# Side chains at the interface of a minibinder and a Streptomyces kinase

The target is a putative serine-threonine protein kinase from Streptomyces formicae, possibly just one domain of it.

Target sequence: MAIAFGAYAYHHEDTAVKTEPAAGPLDMYLGTWRATLRNDLGKHTRRLVIRPGGVADTVMTLTADGPLGQGRTYHCVFTAKLESATFSSLRLSESTVASGKPPSSCATGTASTLILLSENTLRRVNEGNKDRLTYTRTSNAWDPPRTGPPLPHGFTRTPD

Starting minibinder: MEEEYERILRKVKRFMRERFGVSPRRERAFERSRRRLSPKAFVELLMKFLNPEIYLEELPEELKELAREIYAELQRFKEKLK

Computed backbone of the complex, before any changes:
Amino acid sequence: MAIAFGAYAYHHEDTAVKTEPAAGPLDMYLGTWRATLRNDLGKHTRRLVIRPGGVADTVMTLTADGPLGQGRTYHCVFTAKLESATFSSLRLSESTVASGKPPSSCATGTASTLILLSENTLRRVNEGNKDRLTYTRTSNAWDPPRTGPPLPHGFTRTPD
Amino acid sequence: MEEEYERILRKVKRFMRERFGVSPRRERAFERSRRRLSPKAFVELLMKFLNPEIYLEELPEELKELAREIYAELQRFKEKLK
């Protein structure tokens, strides 16, 4: 009769598992998105990852790479929290610098809005300076799958 | 009131398809939200989605008119839910 206790745990587990999916419309934004831009220094890349979560959870990671001139480069990682999601847009908090090399090239950004233009195209608008950048979806994955413990190179996720 | 609600939701779905094309991901998100939220909360979500102040400058005039019509219907329907 050991199964009887499992059945009761299953009922509670089912309720807990199904009560907090990603905020409804957030599902449309999940995945990995990329953009490029060019200026006098060369090509800059942006990798935007949106993962599941509720309001106030960290759901965005933005990785920025590019040249600084004279062979130098920058690499910045920002995060932001979910403020709201609709069927066409996602509002995100001010960004936080998770890492920066060099730190002086990686300043905290203002709140932003992601506008889902189509299934695989979104536009990110910085609310403070109104800068716009269009991203293309490159993957539905928002986190690499893990294949048992421990991975040879530790628990660090695949970066940018 | 249920018939009015369903009619408004059909208009929202038409707007979504005209604006974004057929999108199974968006349709699944729509139905999940409808099931999980109270009618009042779902109407408020739809009003944010259709808010003419945020998105309409990027739309063809016909879609702007549809969005304004649906927004007004949702606003009136929301008042009945109190």

All structures and outcomes here express a prediction model's view of the interface, and none is a laboratory measurement.

## Helix 3 and the following loop

Step 1 gives the binder aspartate in place of Pro52 and asparagine in place of Leu56, and the result is a far better predicted binder. Neither original residue holds a steady target contact. Asp52, in helix 3, only grazes the target's Thr86, Ser88 and Ser89, while Asn56, in the loop, makes no lasting contact.

The larger change is a shift in pose. Binder Arg19 gains a hydrogen bond to the target's Leu116 backbone, and binder Phe20 settles against Met28 and Leu116. Meanwhile, binder Arg26 loses its hydrogen bond to the target's Phe87 backbone, and binder Phe42 leaves that residue. Proline lacks a backbone NH, so replacing it may relax the helix, but neither substitution is tested alone. This design becomes the template, on which further changes are built.

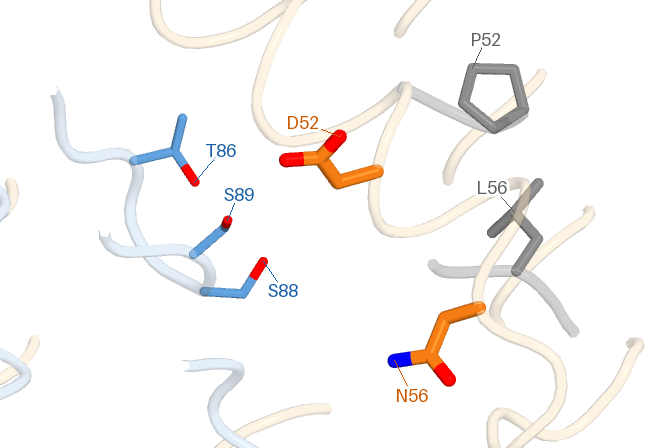
Aspartate in place of Pro52 and asparagine in place of Leu56, with the old binder laid onto the new pose: old side chains gray, new ones orange, and target Thr86, Ser88 and Ser89 blue. Here and below, any dashes link polar atoms that lie close in one sampled model; some don't hold up in repeat predictions, and the text doesn't count them.

## Helix 2 near the target's Asp27 and Met28

Step 2, alanine in place of binder Arg26, is predicted to stabilize the complex. The arginine, already without its hydrogen bond, only packs against the target's Met28, and alanine does so too. Binder Phe20 loses contact with target Ser88. A plausible reading is that a methyl group suffices beside the nonpolar methionine, sparing the cost of confining a long, charged chain. Ala26 joins the template.

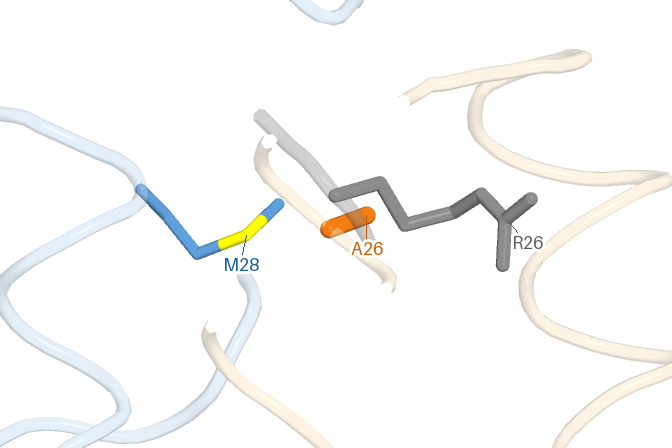
Alanine in place of Arg26, beside target Met28.

Step 3 tries lysine in place of binder Arg32 and ranks level with the template. Both residues form a salt bridge with the target's Asp27, while packing moves from its Tyr8 to its Gly24. Either positive group appears to serve, and Arg32 stays.

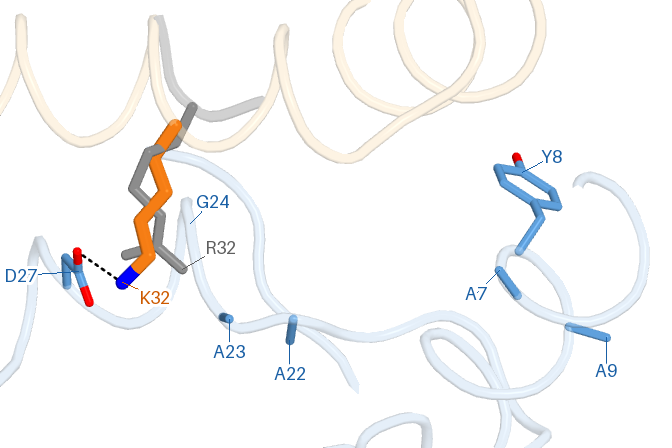
Lysine in place of Arg32, with target residues including Tyr8, Gly24 and Asp27.

## Helix 3 along the target's Thr86 and Ser88

With aspartate in place of binder Glu53, step 4 is neither a better nor a poorer predicted binder. The shorter acid still hydrogen-bonds to the target's Ser88. The pose shifts, returning binder Phe20 to Ser88 and taking binder Phe49 off Thr86. The serine hydroxyl seems to accept a carboxylate at either reach. The template is unchanged.

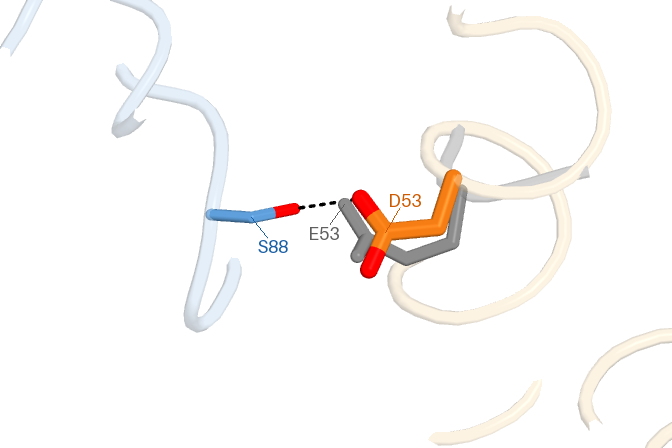
Aspartate in place of Glu53 near target Ser88, with the old binder laid onto the new pose.

Step 5 puts alanine in place of binder Lys48, leaving predicted stability about the same. Both residues merely brush the target's Thr86, so the lysine probably contributes little. Elsewhere, binder Arg25 loses its salt bridge to target Glu119 at no evident cost. Lys48 is retained.

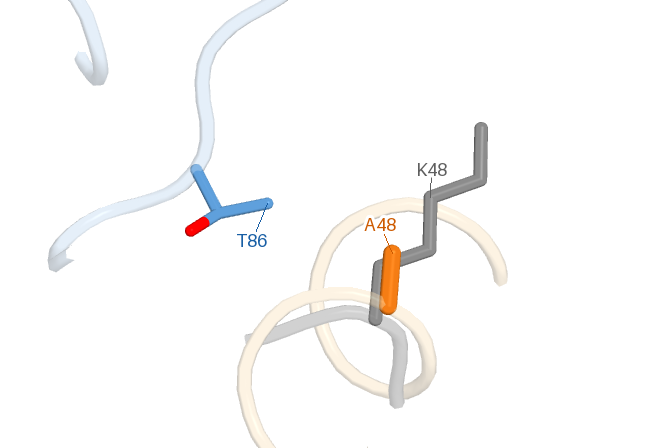
Alanine in place of Lys48, near target Thr86.

## Charged and nonpolar positions around the binder

Step 6 combines lysine in place of binder Arg32 with aspartate in place of Glu58, and ranks about the same. Lys32 again trades the target's Tyr8 for Gly24, and both packs and pairs with Asp27. In the loop, Asp58 keeps the salt bridge to target Arg123. Preserving both charges probably explains the tie, and neither substitution is adopted.

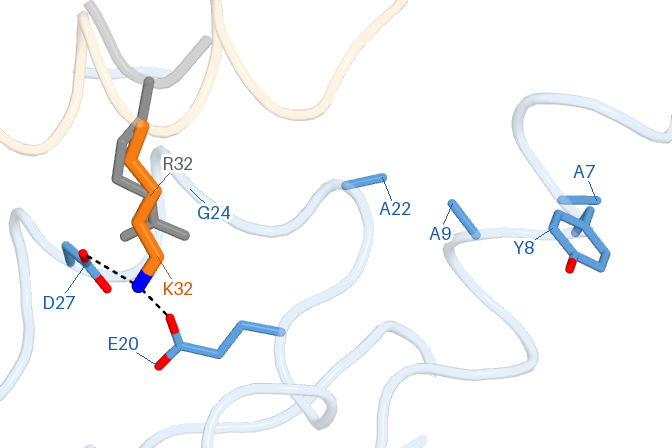
Lysine in place of Arg32, with target Tyr8, Gly24 and Asp27 among its neighbors.

Step 7 brings serine in place of Ala41 and methionine in place of Phe49, both in the binder's helix 3, for an equally good predicted binder. Position 41 has no steady target contact either way. Met49 keeps the phenylalanine's packing on target Thr86 and Phe87 but loses Ser88. Binder Phe20 now reaches Ser88, and binder Ser33 and Phe42 reach Phe87, which may compensate. The template stands.

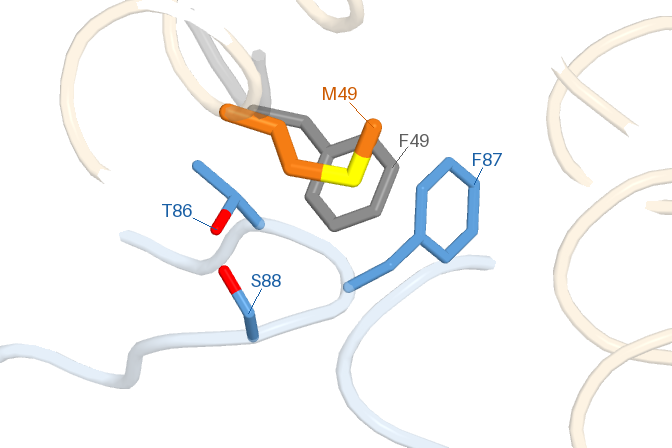
Methionine in place of Phe49, beside target Thr86, Phe87 and Ser88.

In step 8, leucine in place of binder Met16 and glutamate in place of Leu37 are predicted to leave stability much as it is. From helix 1, leucine rests on the target's Phe87 just as methionine does, suggesting that either nonpolar chain suits the ring. Loop position 37 makes no lasting target contact as either residue. Neither change is kept.

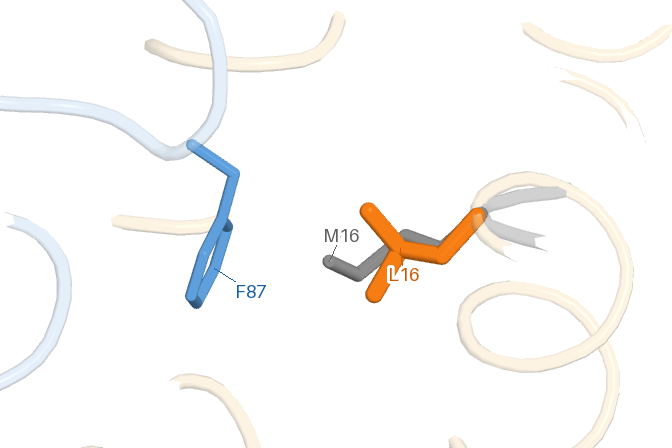
Leucine in place of Met16 near target Phe87, with the old binder laid onto the new pose.

## Helix 3 and the loop facing the target's Arg123

Step 9 pairs alanine in place of binder Lys48 with aspartate in place of Glu53, and the ranking hardly moves. The light touch on target Thr86 and the hydrogen bond to Ser88 both persist. Binder Asp52 gains a hydrogen bond to Ser89 and binder Glu58 packs against Leu117, while binder Phe49 leaves Thr86. These substitutions are as neutral together as apart, and are set aside.

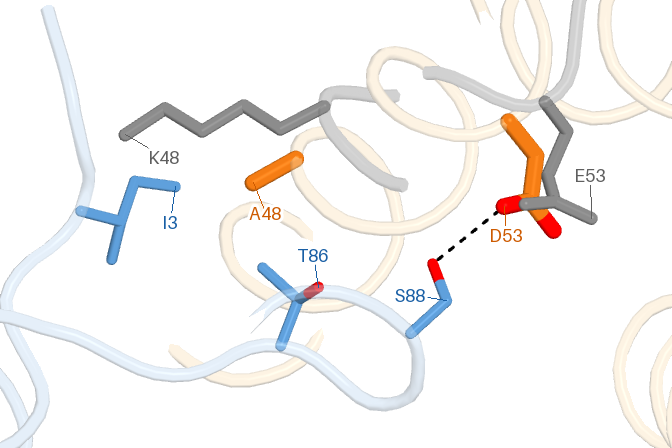
Alanine in place of Lys48 and aspartate in place of Glu53, with target Ile3, Thr86 and Ser88.

Leucine in place of binder Glu18 and aspartate in place of Glu58 make step 10 a comparable predicted binder. Position 18, in helix 1, has no steady target partner before or after, so the added nonpolar surface seems to go unused. Asp58 maintains the bridge to target Arg123. The template stays.

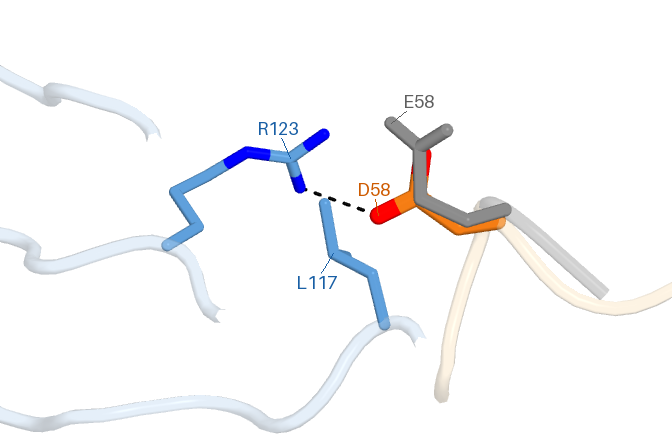
Aspartate in place of Glu58, near target Leu117 and Arg123.

Step 11 uses alanine in place of binder Lys48 with aspartate in place of Glu58, and ranks alongside the template. The slight contact with target Thr86 and the bridge to Arg123 survive a shift in pose. Binder Asp52 gains a hydrogen bond to target Ser89, but an extra bond need not improve the whole complex. The pair is not carried forward.

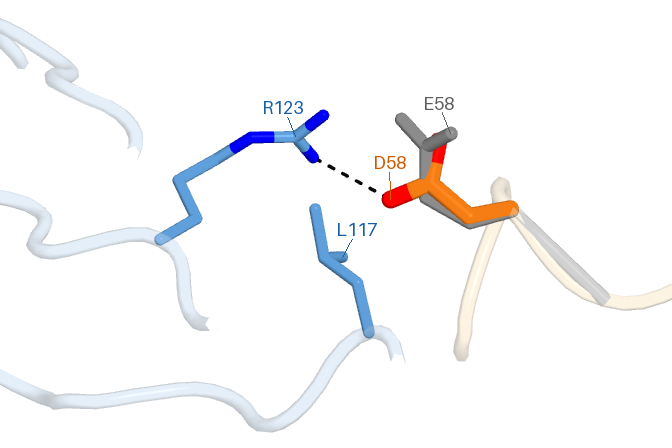
Aspartate in place of Glu58 near target Leu117 and Arg123, with the old binder laid onto the new pose.

Step 12 isolates aspartate in place of binder Glu58, which is predicted neither to stabilize nor to destabilize the complex. The bridge to target Arg123 holds, and neighboring binder Glu57 forms another with target Arg132. Side-chain length seems unimportant between these two acids, and Glu58 remains.

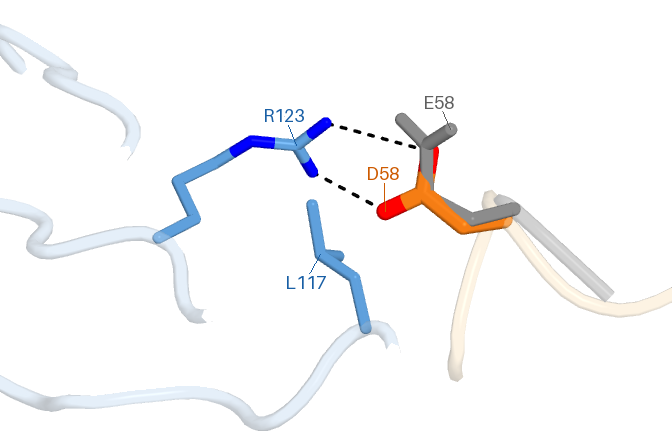
Aspartate in place of Glu58 as a single substitution, beside target Leu117 and Arg123.

## Helices 2 and 3 and the turn between them

Step 13, with lysine in place of binder Arg25 and aspartate in place of Glu53, ranks no differently. In helix 2, Arg25 packs against the target's Asp27, Met28 and Arg137, pairs with Glu119 and hydrogen-bonds to Asn140. Lysine loses Asp27 and Glu119 but keeps the rest, including the nearby like charge of Arg137. Asp53 still bonds to target Ser88, binder Asp52 gains Ser89, and binder Phe49 loses Thr86. As in step 5, the Glu119 bridge looks dispensable. The template is kept.

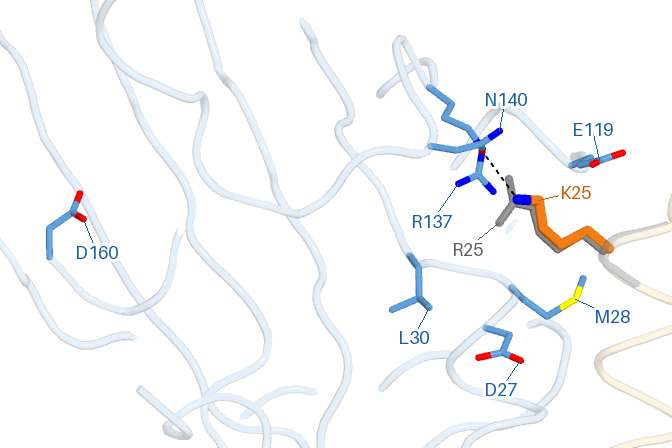
Lysine in place of Arg25, with target residues including Asp27, Met28, Glu119, Arg137 and Asn140.

For step 14, lysine in place of binder Glu44 yields a similar predicted binder. Neither residue steadily contacts the target, which probably explains why reversing this helix 3 charge matters so little. Glu44 stays.

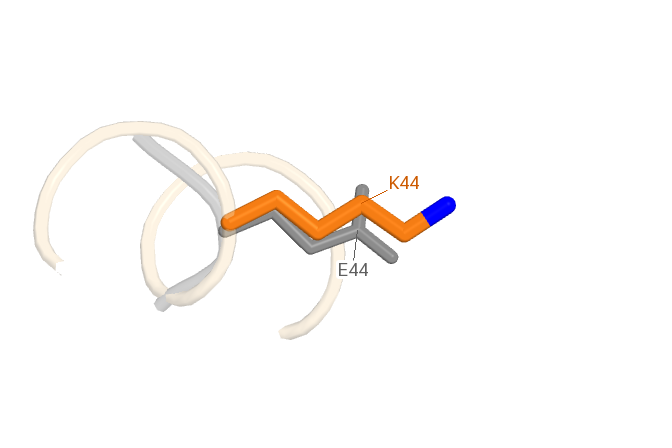
Lysine in place of Glu44, with no target residue close enough to be drawn.

Step 15 places lysine in place of binder Ala29 and is predicted to destabilize the complex greatly. The alanine, in helix 2, nestles against the target's Met28 and Phe87. Lysine keeps Met28, packs on Asp27 and hydrogen-bonds to its backbone, but loses Phe87 and brings positive charge near target Arg137.

The pose shifts, undoing two gains from step 1: binder Arg19's bond to the Leu116 backbone and binder Phe20's packing on Met28. Binder Arg25 also leaves Asp27. New packing of binder Arg25, Ser33 and Phe42 on target Glu119, Gly24 and Phe87, respectively, does not compensate. Bulk and charge repulsion are both likely causes, and this substitution cannot separate them. The template keeps Ala29.

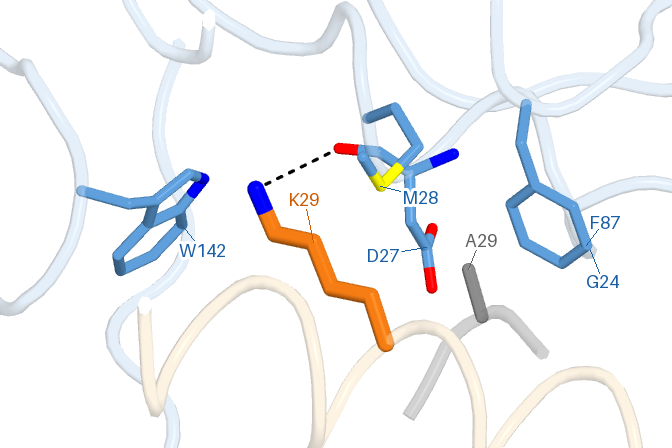
Lysine in place of Ala29, with target residues including Asp27, Met28 and Phe87.

Step 16 introduces valine in place of binder Arg36 and alanine in place of Leu37, and ranks on a par with the template. Neither original residue has a steady target contact in the template. Val36, in helix 2, now packs against target Pro21, while Ala37 finds no partner. Binder Phe20 gains Ser88 and binder Ser33 gains Phe87. The contacts do not explain why this added packing brings no benefit. Neither substitution is retained.

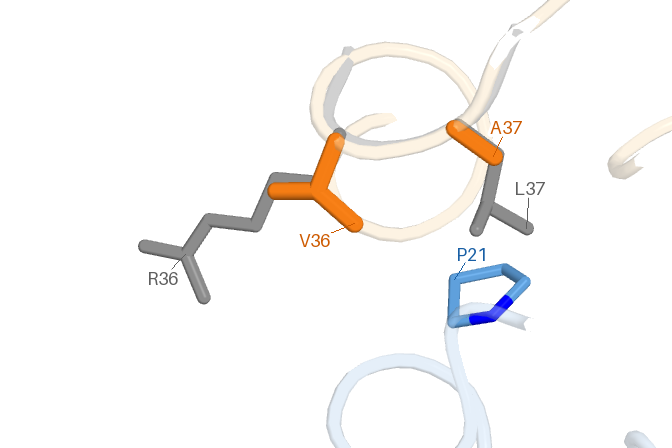
Valine in place of Arg36 and alanine in place of Leu37 near target Pro21, with the old binder laid onto the new pose.

## The whole interface

The best design is the template from step 2, carrying Ala26, Asp52 and Asn56. It is a far better predicted binder than the start, and its interface is modelled with confidence.

Final sequence: MEEEYERILRKVKRFMRERFGVSPRAERAFERSRRRLSPKAFVELLMKFLNDEIYNEELPEELKELAREIYAELQRFKEKLK

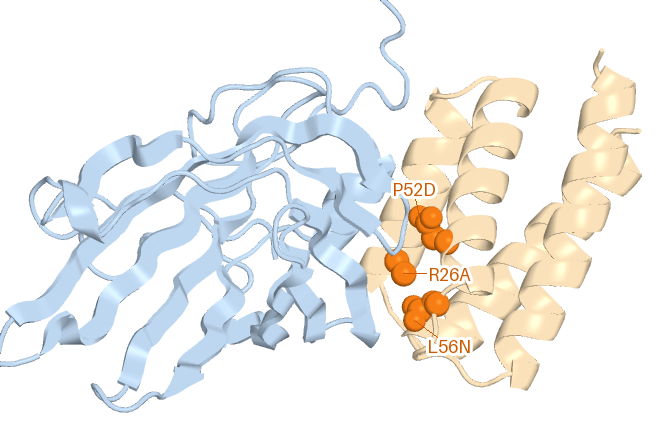
The final complex, with the target pale blue, the binder pale orange and side chains that differ from the start as orange spheres.

The predictions favor nonpolar cover for the target's Phe87 and Met28. Binder Met16, Ala29, Phe30, Leu45 and Phe49 surround Phe87, with leucine tolerated at 16 and methionine at 49. Binder Phe20, Ala26 and Ala29 meet Met28, and alanine is preferred to arginine at 26. The favored pose also sets binder Phe20 against target Leu116 and lets binder Arg19 bond to the backbone of Leu116 and Leu117.

Around this core, the modelled interface accepts arginine or lysine at binder position 32, facing target Asp27, and at 25, near Asn140. Either acid serves at 53, for target Ser88, and at 58, for target Arg123. Binder Asp52, which hydrogen-bonds to target Thr86 in the final model, is favored together with Asn56.

The changes tried at binder positions 18, 36, 37, 41, 44 and 48 make little predicted difference. What the predictions most clearly advise against is a long, positive side chain at position 29, where a small alanine fits against both Met28 and Phe87 of the target.